# A nanobody interface on a Pseudomonas MafI family immunity protein

A lone tryptophan, set in a helix among aliphatic and acidic side chains, distinguished the site examined on the target, a MafI family immunity protein from Pseudomonas. The binder was a nanobody (VHH), and each variant was compared with the running best. All structures were computed, and every verdict on binding was a prediction drawn from a modelled interface, not a measurement.

Target sequence: MSRDDVFVEKSLTALLEELESQPEMAIFFASDILGYEDTLSNIREWLEDDGEYGLAYEVMVSLLERFDFKISGKSAVRLLEVGLYFGYKTDLESDRDLDWRT

Starting nanobody: QVQLVESGGGLVQAGGSLRLSCAASGRVFSSAAMGWFRRAPGKEREFVATIDSSGDTTFYTDSVKGRFTISRDHAKNTVSLQMNSLRPEDTAVYYCAAGFVFPPDDLSGFYSYWGQGTRVTVSA

Predicted structure:
Amino acid sequence: MSRDDVFVEKSLTALLEELESQPEMAIFFASDILGYEDTLSNIREWLEDDGEYGLAYEVMVSLLERFDFKISGKSAVRLLEVGLYFGYKTDLESDRDLDWRT
Amino acid sequence: QVQLVESGGGLVQAGGSLRLSCAASGRVFSSAAMGWFRRAPGKEREFVATIDSSGDTTFYTDSVKGRFTISRDHAKNTVSLQMNSLRPEDTAVYYCAAGFVFPPDDLSGFYSYWGQGTRVTVSA
């Protein structure tokens, strides 16, 4: 595991722990299809067992875009740093409706 | 690589049957809810059926209930759609899709991975 992979895994795991601390968000999930616990458990498996850091990142961004999870400013910065590591755009998916690249 | 590939489409007479298959390449799809969608000529893509990651829970659009059955085979990493009592209005390109995040308001809006589609034509 590269030094950069350790940074990504640590950063995303810290964010995942914040999401796991908000079980009250479970009522906003379509639990009969894929509920809160199963969604976060999938992310944890990708991070810990599968090395699927890209998929974990994309799904966590999707969660933050579609659900009103509360995250620390520190975790928001970590998510931006992970996005830069992947060579993706420097902005979060929540900013894509701002058409400032045209 | 991670992809979804549909097969089994073709031409069938009304009242006939077809079985569509979706091969998912990538172990991450075992965690996904899987669905079938269709696009009829000149229409928007519409939801047909979904199956949860365990295979225990299924949902169907009203027009296909009792005629279509979605199933999945975790050993083969495939999802199937058995289509019986086919009607001309079932004519469409059928797409396999996978999703990992599902808010309650729009089941069809949160499938992130899509196949290229397989054509089904039902003649009168």

Numbering is sequential along each chain, not by an antibody scheme, and substitutions always refer to the binder. In the starting model, CDR3 reached from target W46, L55 and V59, past L63, R66 and F67, to the target stretch from F28 to L34. CDR2 met target D32 and I33, while CDR1 lay against target N42, E52 and L55.

## CDR3 across the target helices

The first variant, F100E+Y113V, replaced two aromatic residues. Binder F100 had rested against target W46, L55 and V59, and binder Y113 against L55. The modelled interaction became weaker, and the variant could not be placed reliably. A carboxylate in a nonpolar patch was a plausible cause, although the smaller side chain at 113 may also have contributed.

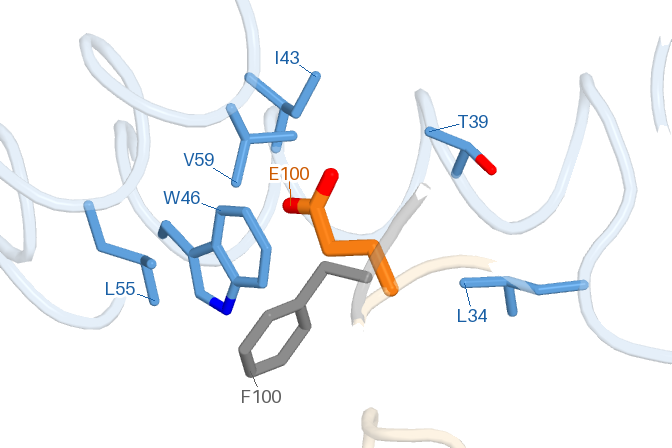
Binder F100E laid onto the earlier pose near target W46, L55 and V59, with the old side chain gray, the new one orange and target residues blue. Each close-up shows one of several predicted models, with close polar atoms joined by dashes; the text counts only contacts that most of the models share.

G99Y put a large ring where the binder's glycine had only grazed target L34. The result was a predicted loss. No dependable pose emerged, but the position may have lacked room for a tyrosine, or CDR3 may have needed the backbone freedom of glycine.

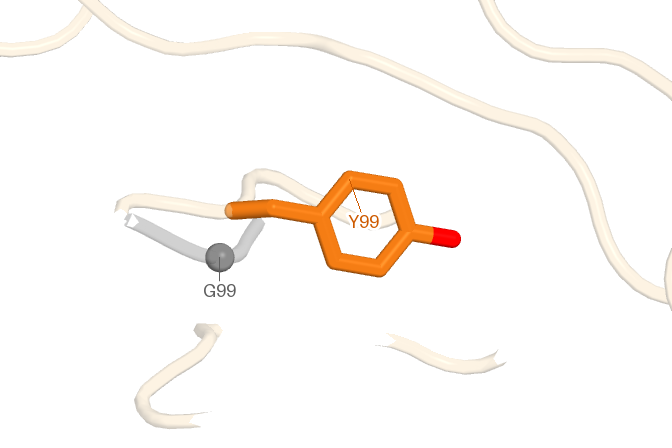
Binder G99Y, with no target residue near enough to be drawn.

F110Y added a hydroxyl to a ring that lay against target R66. The modelled interaction was essentially unchanged, and the starting design was retained. Binder Y110 made no persistent contact, while binder R27 gained a salt bridge to target D50, so the two changes may have offset each other.

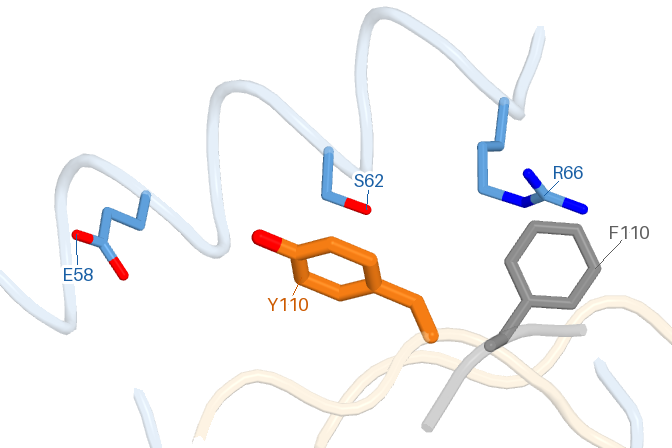
Binder F110Y beside target E58, S62 and R66.

V101I+L107Y enlarged both the valine that touched target L63 and F67 and the leucine that touched target I33. This pair weakened the modelled interaction. Its placement was uncertain, so contacts could not show which substitution was responsible.

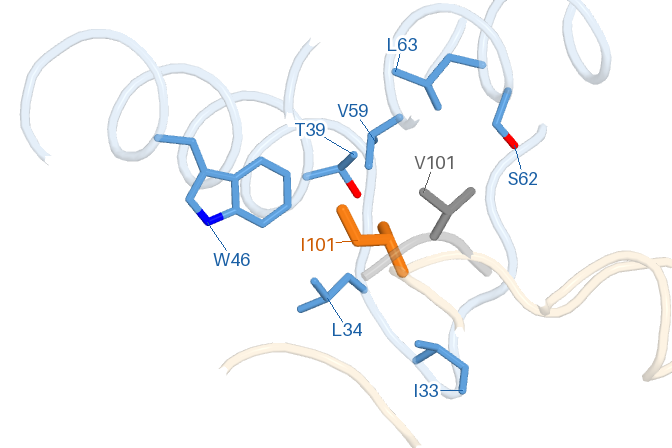
Binder V101I among target residues including V59, S62 and L63.

In P103V+L107Y, the same replacement of the leucine on target I33 was paired with that of a proline lying against target R66 and F67. A large predicted gain followed, and the variant became the running best. Binder V103 kept the contact with F67, Y107 kept that with I33, and the neighbouring binder P104 now also reached target F29 and A30. Removing a proline may have let CDR3 settle more closely on the target loop, although neither substitution was tested alone.

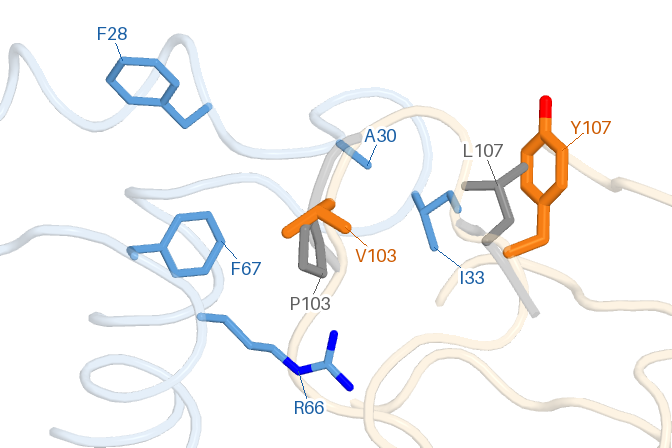
Binder P103V+L107Y with target F28, A30, I33, R66 and F67.

## The hydrophobic centre and its borders

A33W+F100A enlarged a CDR1 alanine that scarcely reached target I33 and removed the ring covering target W46, L55 and V59. The modelled interaction became much weaker, with no trustworthy pose. Alanine probably left the patch uncovered and tryptophan may have crowded the target loop, but their effects could not be separated.

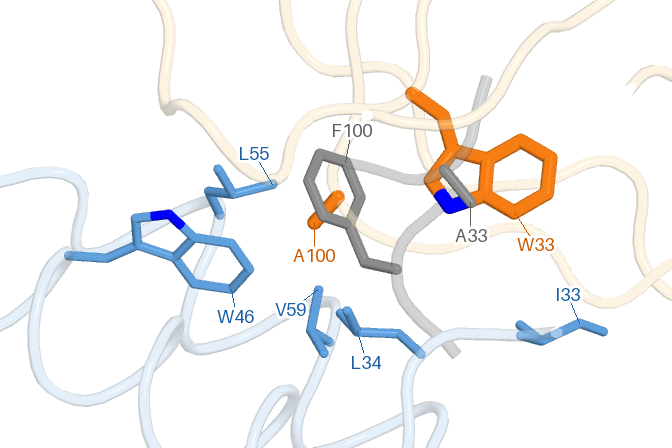
Binder A33W+F100A with target I33, L34, W46, L55 and V59.

D106Q neutralised an aspartate that had only marginal contact with target R66. The predicted loss was large, and the binder's position became uncertain. So slight a contact did not explain the result, though the aspartate may have complemented the arginine's charge at a distance or supported the shape of CDR3.

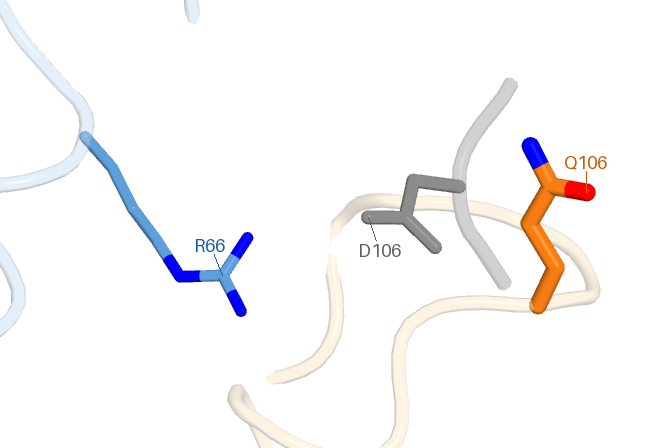
Binder D106Q laid onto the earlier pose beside target R66.

V101Y+F102V altered adjacent residues. Binder V101 had touched target L63 and F67, while F102 had lain on target I33 and L34 and shared a backbone hydrogen bond with target A30. Together the substitutions weakened the modelled interaction greatly. Yet Y101 contacted target F29, S62, L63, R66 and F67 and hydrogen-bonded to S62, and binder S31 and T50 picked up target N42 and I33, respectively. V102 kept the backbone bond and touched A30 and I33, but lost L34. The added contacts evidently did not compensate, perhaps because the tyrosine fitted with strain or the valine covered the loop poorly.

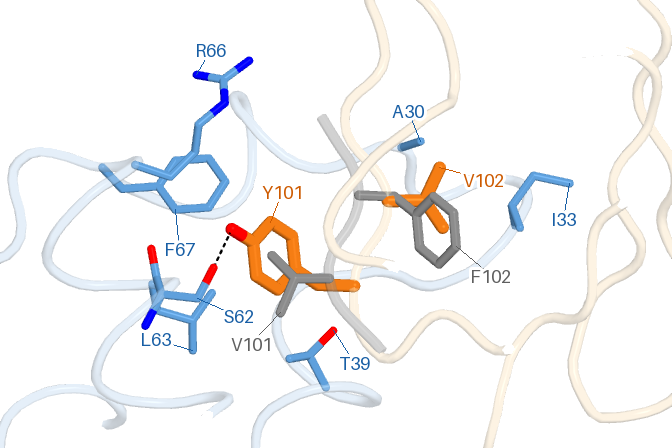
Binder V101Y+F102V with target A30, I33, S62, L63, R66 and F67.

F100I changed only the ring on target W46, L55 and V59, and kept the position hydrophobic. It brought a large predicted loss and left no reliable pose. Hydrophobicity alone therefore seemed insufficient, since a shorter, branched side chain probably could not span the patch as a flat ring did.

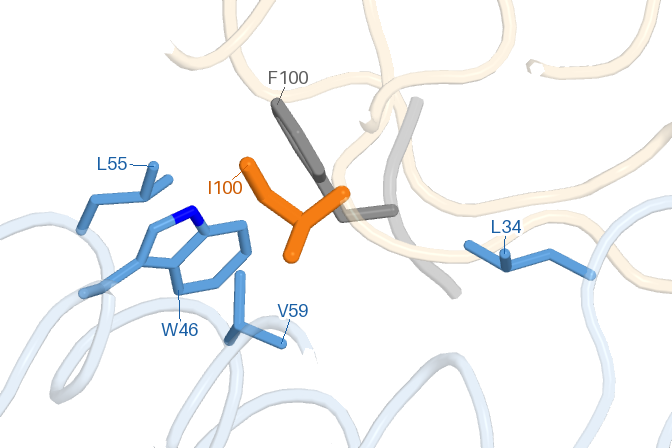
Binder F100I laid onto the earlier pose near target L34, W46, L55 and V59.

Two other phenylalanines were exchanged in F102Y+F110M. The first had engaged target A30, I33 and L34, and the second touched target S62 in the running best. The modelled interaction was far weaker, and the complex could not be modelled with confidence. Burying a hydroxyl against aliphatic residues may have been costly, but a contribution from the methionine could not be excluded.

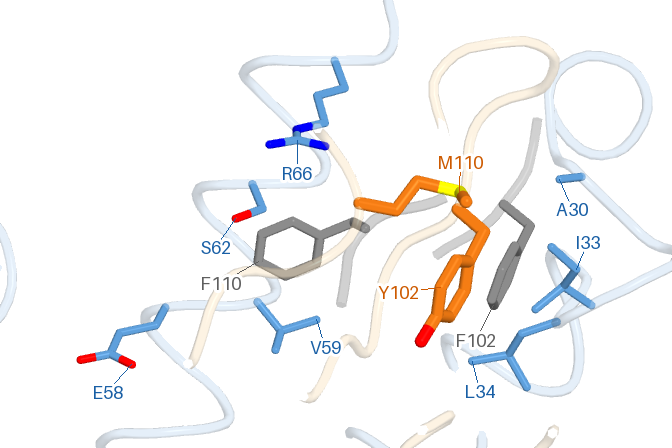
Binder F102Y+F110M with target A30, I33, L34, E58, S62 and R66.

V101I was then made alone, lengthening the side chain that met target L63 and F67. Neither a gain nor a loss was predicted, and valine stayed. The isoleucine kept both contacts and added target V59 and S62, suggesting room for an extra carbon but little reward for it. This did not settle the earlier loss with V101I+L107Y, which still had proline at 103.

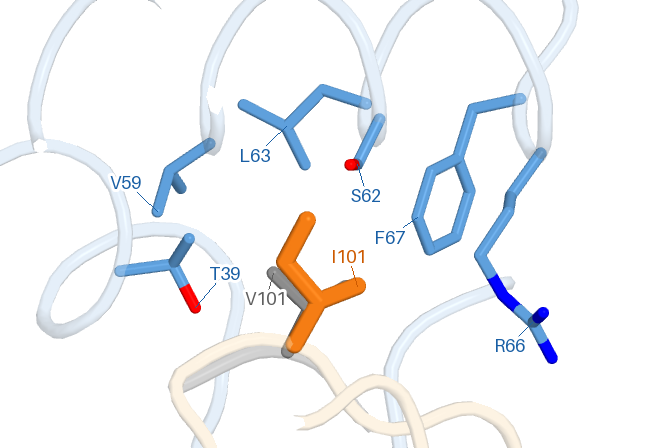
Binder V101I with target V59, S62, L63 and F67.

## Around target I33 and L34

A33V modestly enlarged the CDR1 alanine that had just brushed target I33. The modelled interaction grew stronger, and the substitution was carried forward. Binder V33 sat against both I33 and L34 of the target, so its added methyl groups probably filled a small nonpolar gap.

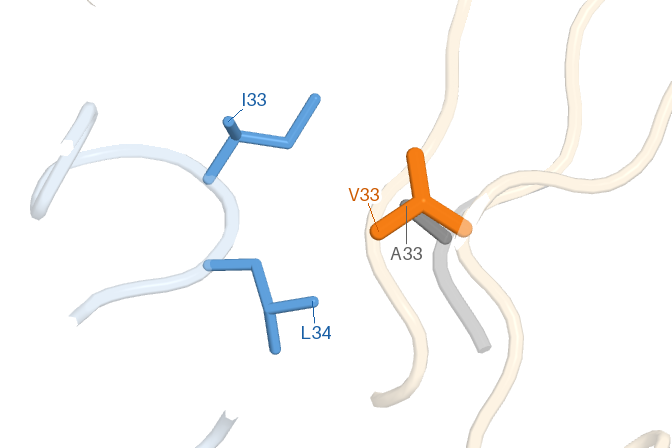
Binder A33V beside target I33 and L34.

F102L put an aliphatic side chain on the residue that covered target I33 and L34 and bonded to the backbone of target A30. A large predicted loss resulted. Leucine still touched I33 and L34, and binder D52 gained contact with I33, but the backbone hydrogen bond disappeared. The ring may have helped to seat this part of CDR3. Since valine had kept that bond in another much weaker variant, the shape of the side chain probably mattered as well.

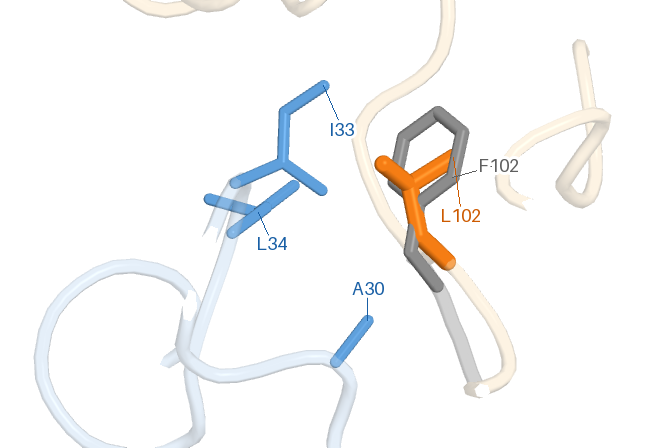
Binder F102L with target A30, I33 and L34.

F100V placed a small branched residue where the ring had met target W46, L55 and V59. The modelled interaction weakened sharply, and no pose was dependable. The result agreed with F100I and with the paired glutamate and alanine variants, all of which fitted a need for a broad aromatic surface here.

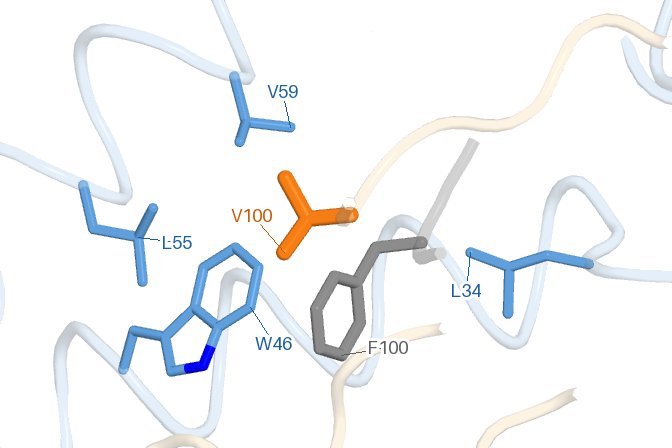
Binder F100V with target L34, W46, L55 and V59.

In CDR2, T50K+F59Y changed a threonine without lasting target contact and a phenylalanine lying against target D32 and I33. The predicted loss was large, and the variant had no well-defined placement. A long, charged lysine may have been hard to accommodate near I33, though the new hydroxyl at 59 could also have been responsible.

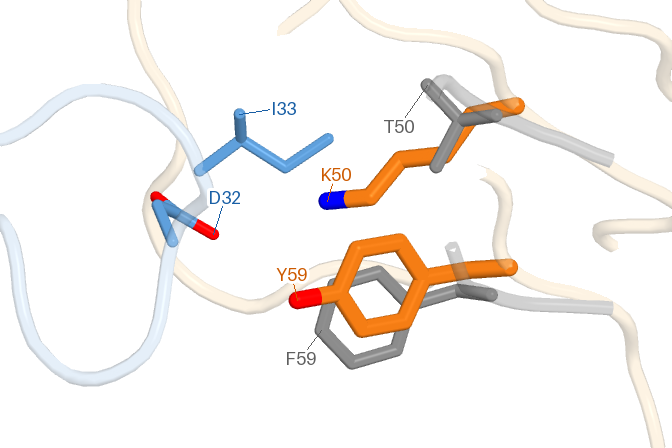
Binder T50K+F59Y near target D32 and I33.

## The edges of the site

P104R replaced the CDR3 proline that rested on target F28, F29 and A30. It produced a predicted gain and entered the running best. Binder R104 stayed against F28, formed a backbone-to-backbone hydrogen bond with it, and also bonded to the backbone of target I27. Elsewhere, binder T57 gained a hydrogen bond to the backbone of target D32, and binder D52 and V103 met target I33 and R66, respectively. Proline lacks an amide hydrogen to donate, so the benefit may have come from the new backbone as well as the arginine side chain.

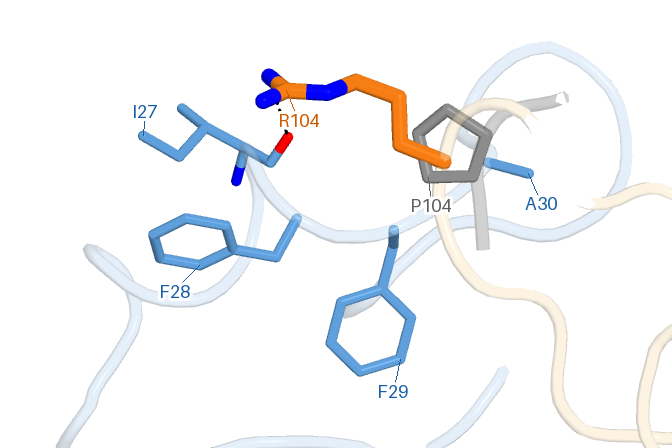
Binder P104R with target I27, F28, F29 and A30.

F110R+S112T changed a ring that by then touched target E58, S62 and R66, together with a serine that only skimmed target L55, E58 and V59. The modelled interaction stayed about level, and the pair was not kept. Binder R110 hydrogen-bonded to target S62 and formed a salt bridge with target E65, binder D106 gained a salt bridge with target R66, and T112 remained peripheral. Polar contacts appeared to replace the ring's packing at similar value, perhaps because charged groups must shed water to pair.

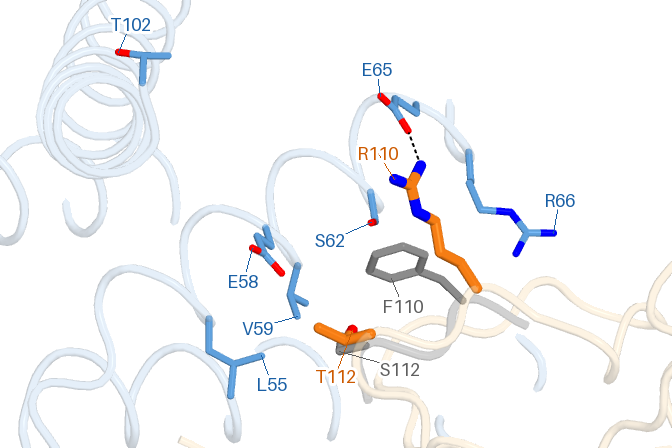
Binder F110R+S112T with target L55, E58, V59, S62, E65 and R66.

## The interface as a whole

The best design overall carried A33V+P103V+P104R+L107Y. Its interface was predicted with confidence, and its modelled interaction was much stronger than that of the starting nanobody.

Final nanobody: QVQLVESGGGLVQAGGSLRLSCAASGRVFSSAVMGWFRRAPGKEREFVATIDSSGDTTFYTDSVKGRFTISRDHAKNTVSLQMNSLRPEDTAVYYCAAGFVFVRDDYSGFYSYWGQGTRVTVSA

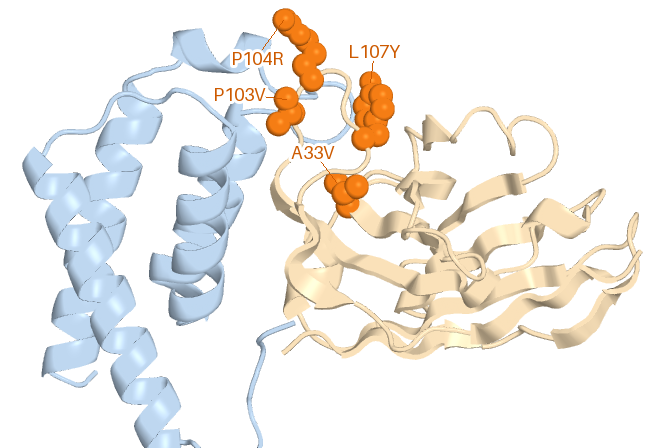
The whole final complex, with the target pale blue, the binder pale orange and side chains that differ from the start as orange spheres.

The predictions favoured a hydrophobic CDR3 core. Phenylalanine at binder position 100 covered target W46, L55 and V59, and valine or isoleucine at 101 met target L63 and F67. Phenylalanine at 102 lay on target I33 and L34, with its backbone bonded to target A30. The models also preferred valine to alanine at binder position 33, where it joined binder T50, D52, F59 and Y107 around target I33.

Further along CDR3, they favoured valine at 103 together with tyrosine at 107, which hydrogen-bonded to target D32 in the final model. They also favoured arginine over proline at 104, where bonds to the target backbone were available. Position 110 was more permissive, accepting tyrosine, or arginine alongside S112T.

The predictions argued against replacing binder F100 or F102, even with other hydrophobic residues, and against G99Y and D106Q. Tryptophan at 33, tyrosine at 101 and lysine at 50 were also suspect, although each appeared only in a pair. On this target, the models favoured keeping the two central rings and refining the fit around them, and additional contacts alone did not ensure a predicted gain.